# Design review: a nanobody against the nucleoid-associated protein LY01_01296

The target was LY01_01296, a nucleoid-associated protein from Nonlabens.

Target sequence, possibly one domain of the protein: MFGDMMGKLKETQAKVEETKNRMNTVLIDEQSSDGLLKVTVTASRQIKNVTVDPELLEDKEQLEDYLVMVTNKALAKAEEIYETEVAAVAKDGMPNIPGMDMFK

Starting nanobody sequence: QVQLVESGGGLVQAGGTLKLSCAASGSNFIIKRMAWYRQAPGKQRELVASISDRGRIKYADSVKGRFTISKDNAENTLYLRMNSLKPEDTAVYYCKARVLRSDDFHTYWGQGTQVTVSS

The site was largely helical. It combined an acidic stretch of the target (E55, E58, D59, E61 and D65) with a less charged surface formed by Q62, Y66 and M69, followed by K73. Alongside lay a loop carrying S32, S33, D34 and L36.

Numbering is sequential along each chain and follows no antibody scheme. All structures and effects on binding described here were inferred by computation, and none was observed experimentally. Each mutant was compared with the reference, meaning the best design up to that point.

## 1. D104→N

D104→N, in CDR3, left predicted affinity essentially unchanged. The mutation removed a charge while preserving side-chain size. Neither the starting design nor the mutant could be placed reliably on the target, so there were no contacts to compare, and the mutation was not kept.

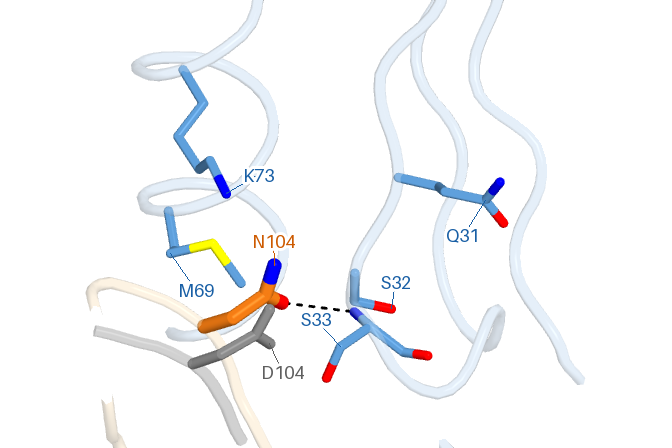
D104→N, with the old side chain in gray, the new one in orange, and target Q31, S32, S33, M69 and K73 in blue. Only one of the repeated predictions is pictured each time, with dashes for its possible hydrogen bonds; the text follows the consensus of the predictions, so the two can differ.

## 2. D53→E + R54→A + F105→W

Predicted affinity fell with D53→E + R54→A + F105→W. These mutations lengthened an acid and removed a positive charge in CDR2, and enlarged an aromatic ring in CDR3. The binding mode remained uncertain, leaving the loss unexplained, and the starting design stayed the reference.

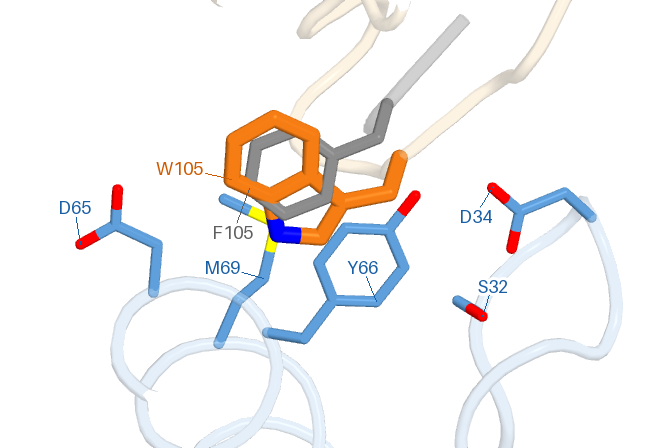
F105→W with target S32, D34, D65, Y66 and M69.

## 3. S52→G + D53→P + R98→I

S52→G + D53→P + R98→I gave a large predicted gain and became the reference. The model now showed a well-defined complex. In CDR2, G52 grazed target D59, and P53 rested against target E61 and Q62. In CDR3, I98 lay against target Q62 and Y66.

Proline plausibly removed an acid from an acidic neighborhood while stiffening the loop, and isoleucine offered a compact nonpolar partner for the tyrosine ring. Because the three mutations came together, their shares of the gain could not be separated.

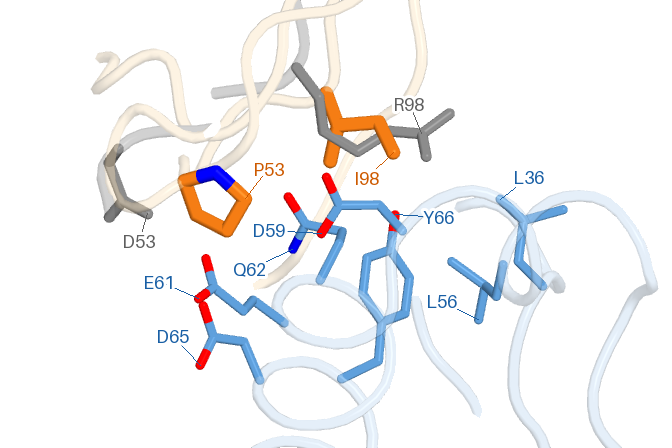
R98→I and D53→P with target L36, L56, D59, E61, Q62, D65 and Y66.

## 4. H106→F

By the score, H106→F was level with the reference and was not adopted. Either ring at this CDR3 position leaned on target S33, although binder D104 lost its contact with target S32 in the mutant. The polar nitrogens of histidine therefore seemed dispensable.

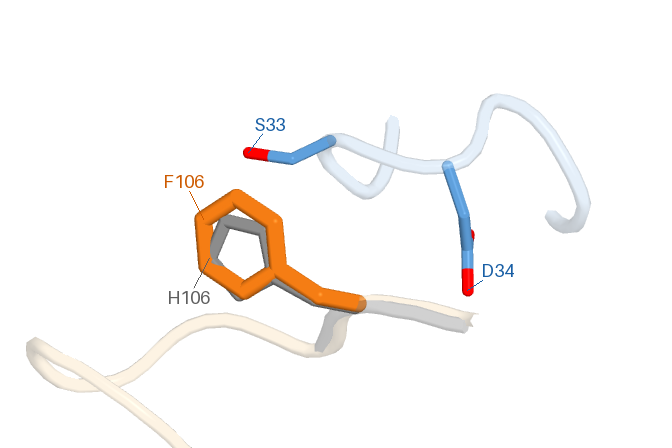
H106→F with target S33 and D34.

## 5. R54→H

R54→H was predicted to destabilize the complex severely. In the reference, this CDR2 arginine lay along target E61 and formed a salt bridge with target D65. The mutant had no dependable placement. Histidine is shorter and mostly neutral, so it probably supplied neither the reach nor the charge that suited these acids.

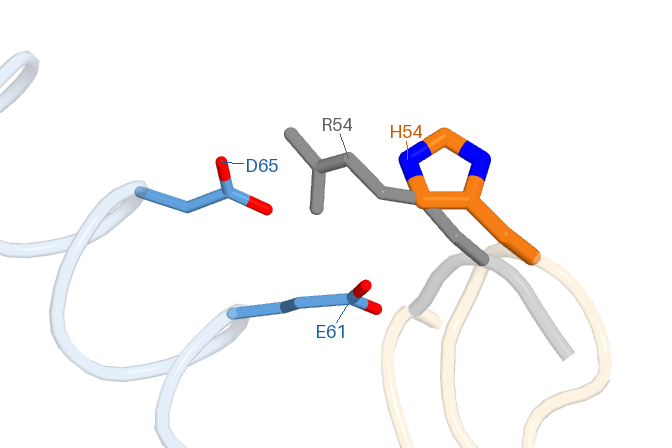
R54→H, overlaid on the reference pose, with target E61 and D65.

## 6. K32→Y + R56→V + D104→L

The K32→Y + R56→V + D104→L mutant was expected to be a much weaker binder, and its orientation on the target was unresolved. Binder K32 in CDR1 had only brushed target Q62 and D65, as binder R56 in CDR2 had brushed target E61. Binder D104 had been far more involved: it contacted target S32, S33 and M69, hydrogen-bonded to S33 and paired with target K73.

A leucine side chain cannot form hydrogen bonds, which may explain part of the loss. Removing two positive charges near an acidic surface could also have contributed.

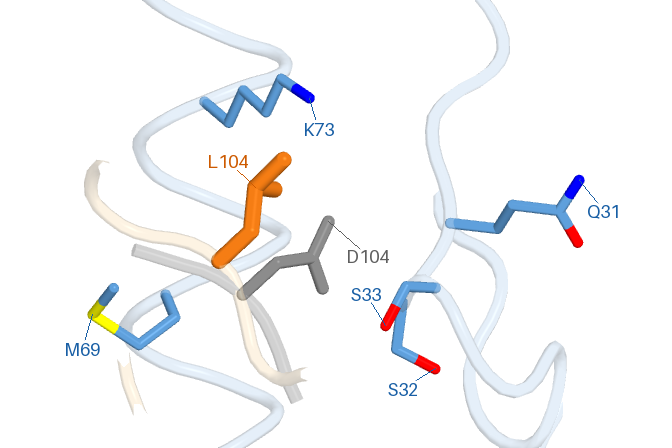
D104→L with target Q31, S32, S33, M69 and K73.

## 7. I98→L + D103→Y + F105→V

A large predicted loss followed I98→L + D103→Y + F105→V, all in CDR3. Binder I98 and F105 had both pressed against target Y66, with F105 also covering target D65 and M69, while binder D103 had scarcely reached M69. The mutant yielded no trustworthy complex. Valine may have been too small to replace the ring, but the altered branching at 98 and the added bulk at 103 were also possible causes.

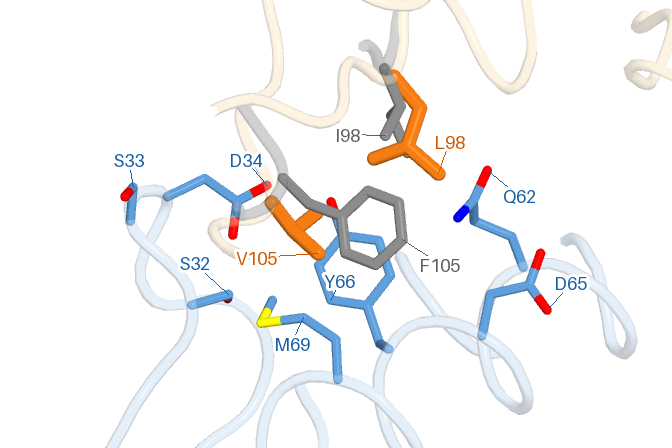
F105→V and I98→L, overlaid on the reference pose, with target S32, S33, D34, Q62, D65, Y66 and M69.

## 8. P53→G

P53→G was inferior by the score. The proline ring had sat against target E61 and Q62, whereas glycine made no lasting contact. Since neither residue is charged, proline evidently offered more than the absence of the original acid, probably through its contact surface and its restraint of CDR2.

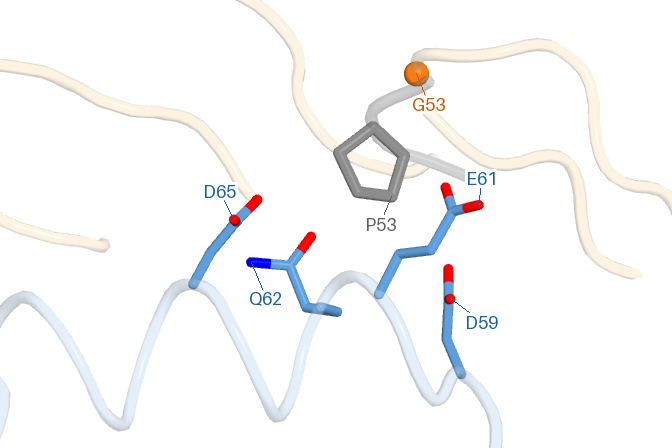
P53→G with target D59, E61, Q62 and D65.

## 9. F105→L

With F105→L alone, predicted affinity fell sharply. Phenylalanine had spanned target D65, Y66 and M69, and with leucine the model no longer settled on a binding mode. Hydrophobicity by itself appeared insufficient, suggesting that this surface suited a broad, flat ring.

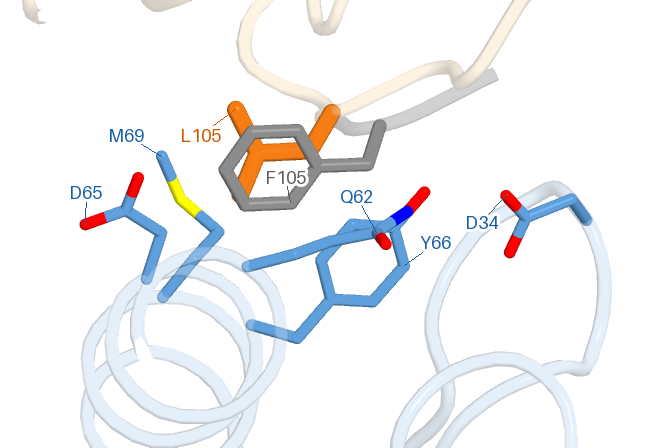
F105→L with target D34, Q62, D65, Y66 and M69.

## 10. G52→S + I98→T + D104→Y

G52→S + I98→T + D104→Y was far inferior by the score and left the interface undefined. Serine restored a side chain close to target D59, and threonine reduced the nonpolar surface available to target Q62 and Y66. Tyrosine put a bulky ring where aspartate had hydrogen-bonded to target S33. Any of these could have disturbed the fit.

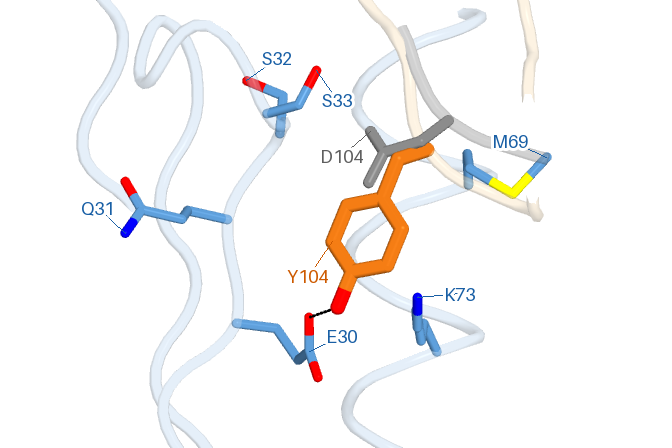
D104→Y with target E30, Q31, S32, S33, M69 and K73.

## 11. R33→D

The CDR1 charge reversal R33→D caused a large predicted loss. Arginine had formed salt bridges with target E58 and D59 and rested on target D59 and Q62. The mutant could not be positioned with confidence, most likely because aspartate turned attraction to those acids into repulsion.

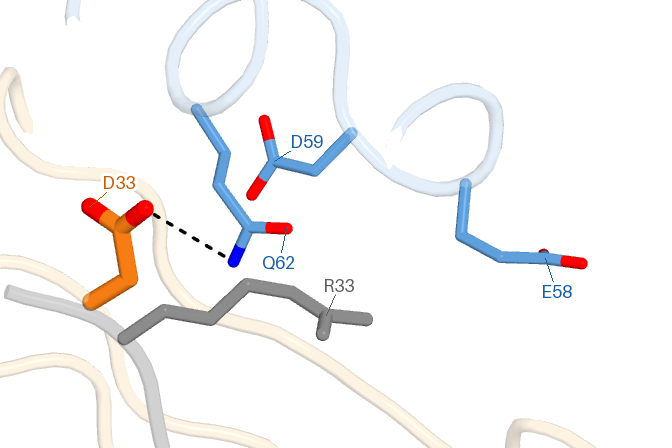
R33→D with target E58, D59 and Q62.

## 12. I98→D

I98→D was predicted to destabilize the complex greatly, and no clear binding arrangement survived. Isoleucine had fitted against target Q62 and Y66. Aspartate would give up that nonpolar contact and probably force a carboxylate to shed water beside an already acidic helix.

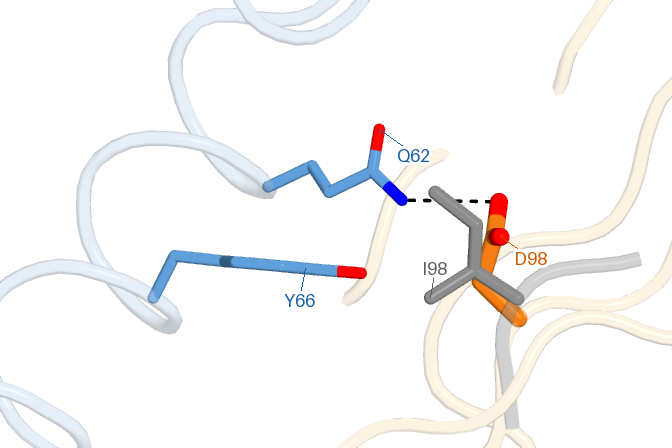
I98→D with target Q62 and Y66.

## 13. D104→N

Predicted affinity rose when D104→N was made in the reference from mutant 3, and the mutation was carried forward. Asparagine retained the contacts with target S32, S33 and M69, including hydrogen bonds to the side chain and backbone of S33. The salt bridge to target K73 disappeared, while neighboring binder F105 gained a main-chain hydrogen bond to the backbone of target S33.

A small polar group thus seemed to matter more than charge, perhaps because the amide let CDR3 align better with the target loop. The same mutation had made no difference in the starting design, possibly because there had been no settled interface to refine.

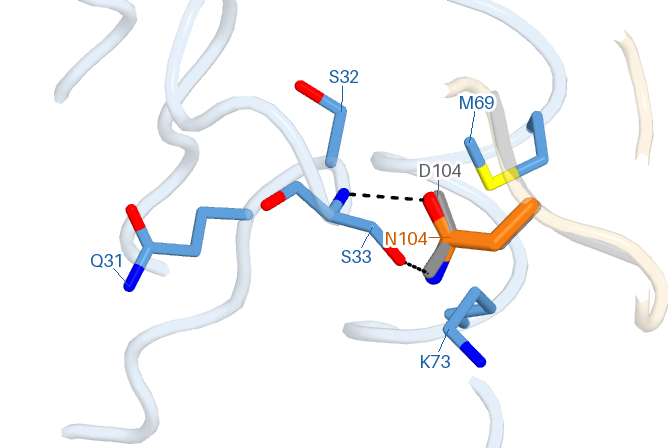
D104→N with target Q31, S32, S33, M69 and K73.

## 14. T107→S

The T107→S mutant was expected to be a stronger binder and became the reference. Both residues at this CDR3 position touched target D34 and hydrogen-bonded to it, so the methyl group of threonine appeared unnecessary. Elsewhere, binder R33 gained a salt bridge with target E55. A small shift in the nanobody's seating might account for that, but the local contacts did not explain the gain.

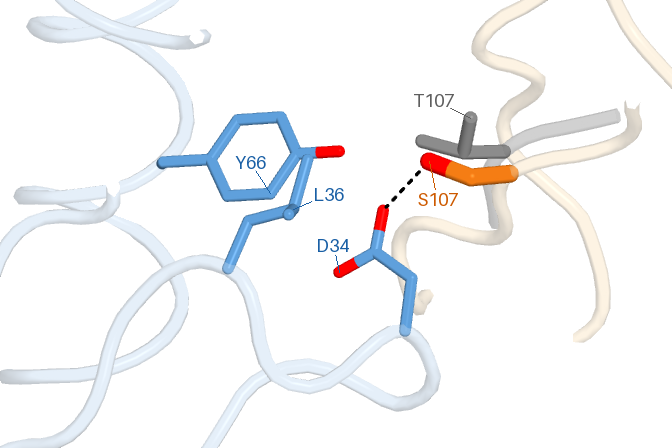
T107→S with target D34, L36 and Y66.

## 15. R56→K + I98→L + F105→W

R56→K + I98→L + F105→W brought a steep fall in predicted affinity, with no reliable model of the complex, although each mutation preserved chemical class. Binder R56 had only skimmed target E61, whereas I98 and F105 had both sat on target Y66. By this stage, binder F105 also made backbone hydrogen bonds with target S33 and D34. Altered shape at 98 or 105 was therefore the likelier cause, though neither mutation was tested alone.

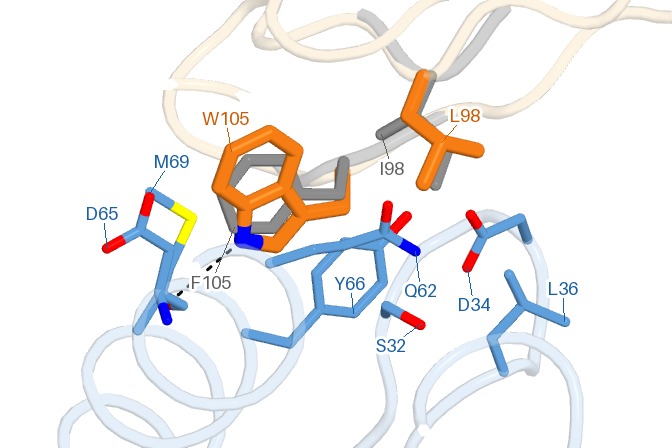
F105→W and I98→L with target S32, D34, L36, Q62, D65, Y66 and M69.

## 16. R101→A

R101→A had no appreciable effect on predicted affinity and was not kept. Neither residue at this CDR3 position engaged the target consistently, and a new hydrogen bond from the backbone of binder D103 to target K73 brought no evident benefit. Positive charge seemed useful mainly where it met target acids directly.

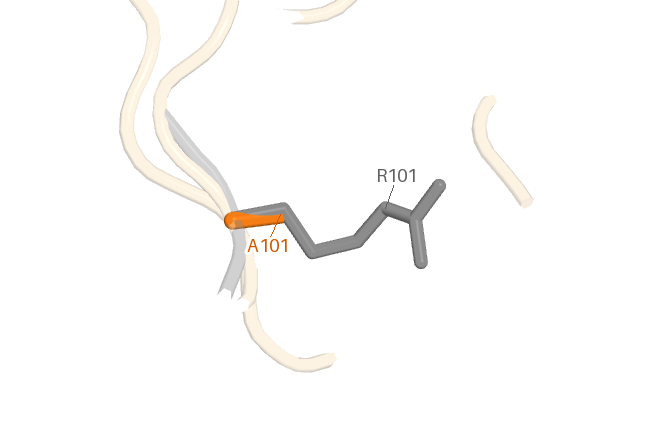
R101→A, with no target residue near enough to be drawn.

## 17. S107→W

S107→W was expected to give a far weaker binder. Serine had nestled against target D34 and hydrogen-bonded to it, whereas the mutant's position on the target was uncertain. Tryptophan lacks the hydroxyl and was probably too large for the space beside the target loop.

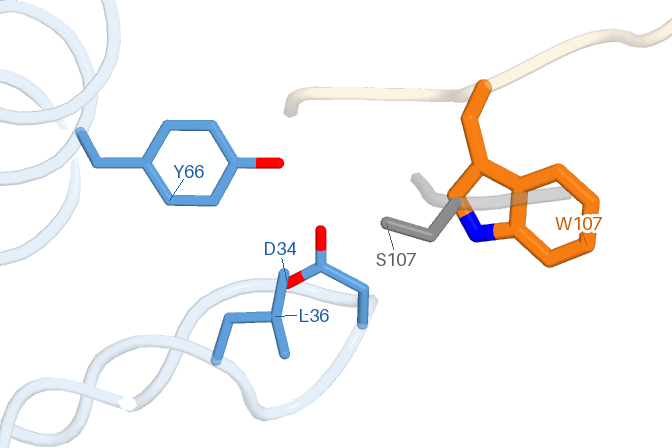
S107→W with target D34, L36 and Y66.

## The best design and what the predictions favored

Mutant 14 was the best design overall, carrying S52→G + D53→P + R98→I + D104→N + T107→S. It was far superior to the start by the score, and its interface was predicted with confidence.

Final sequence: QVQLVESGGGLVQAGGTLKLSCAASGSNFIIKRMAWYRQAPGKQRELVASIGPRGRIKYADSVKGRFTISKDNAENTLYLRMNSLKPEDTAVYYCKAIVLRSDNFHSYWGQGTQVTVSS

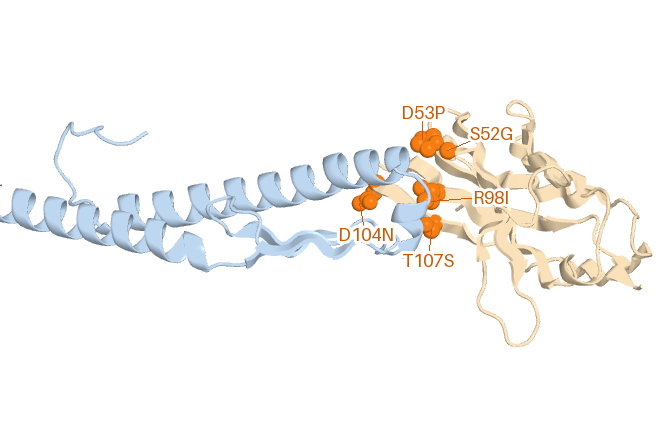
The whole final complex, with the target in pale blue, the binder in pale orange and the side chains that differ from the start as orange spheres.

Against the target's acidic stretch, the predictions favored long, positively charged side chains. Binder R33 paired with target E55, E58 and D59, and binder R54 with target D65. Binder K96 also paired with target E55, and binder Y37, L47 and K58 met target E58, although these four positions were never varied.

On the adjoining helical surface, they favored nonpolar residues of particular shapes: proline at 53 against target E61 and Q62, isoleucine at 98 against Q62 and Y66, and phenylalanine at 105 across D65, Y66 and M69. Along the target loop, they favored small, neutral hydrogen-bonding residues, with binder N104 at target S33 and binder S107 at target D34. Binder positions 101 and 106 each tolerated the one substitution tried.

The predictions argued against acids at binder positions 33 and 98, glycine at 53, histidine at 54, leucine at 105 and tryptophan at 107. Larger hydrophobic residues at 104 and the other replacements tried at 98 and 105 also looked unpromising, but that evidence came only from combined mutations.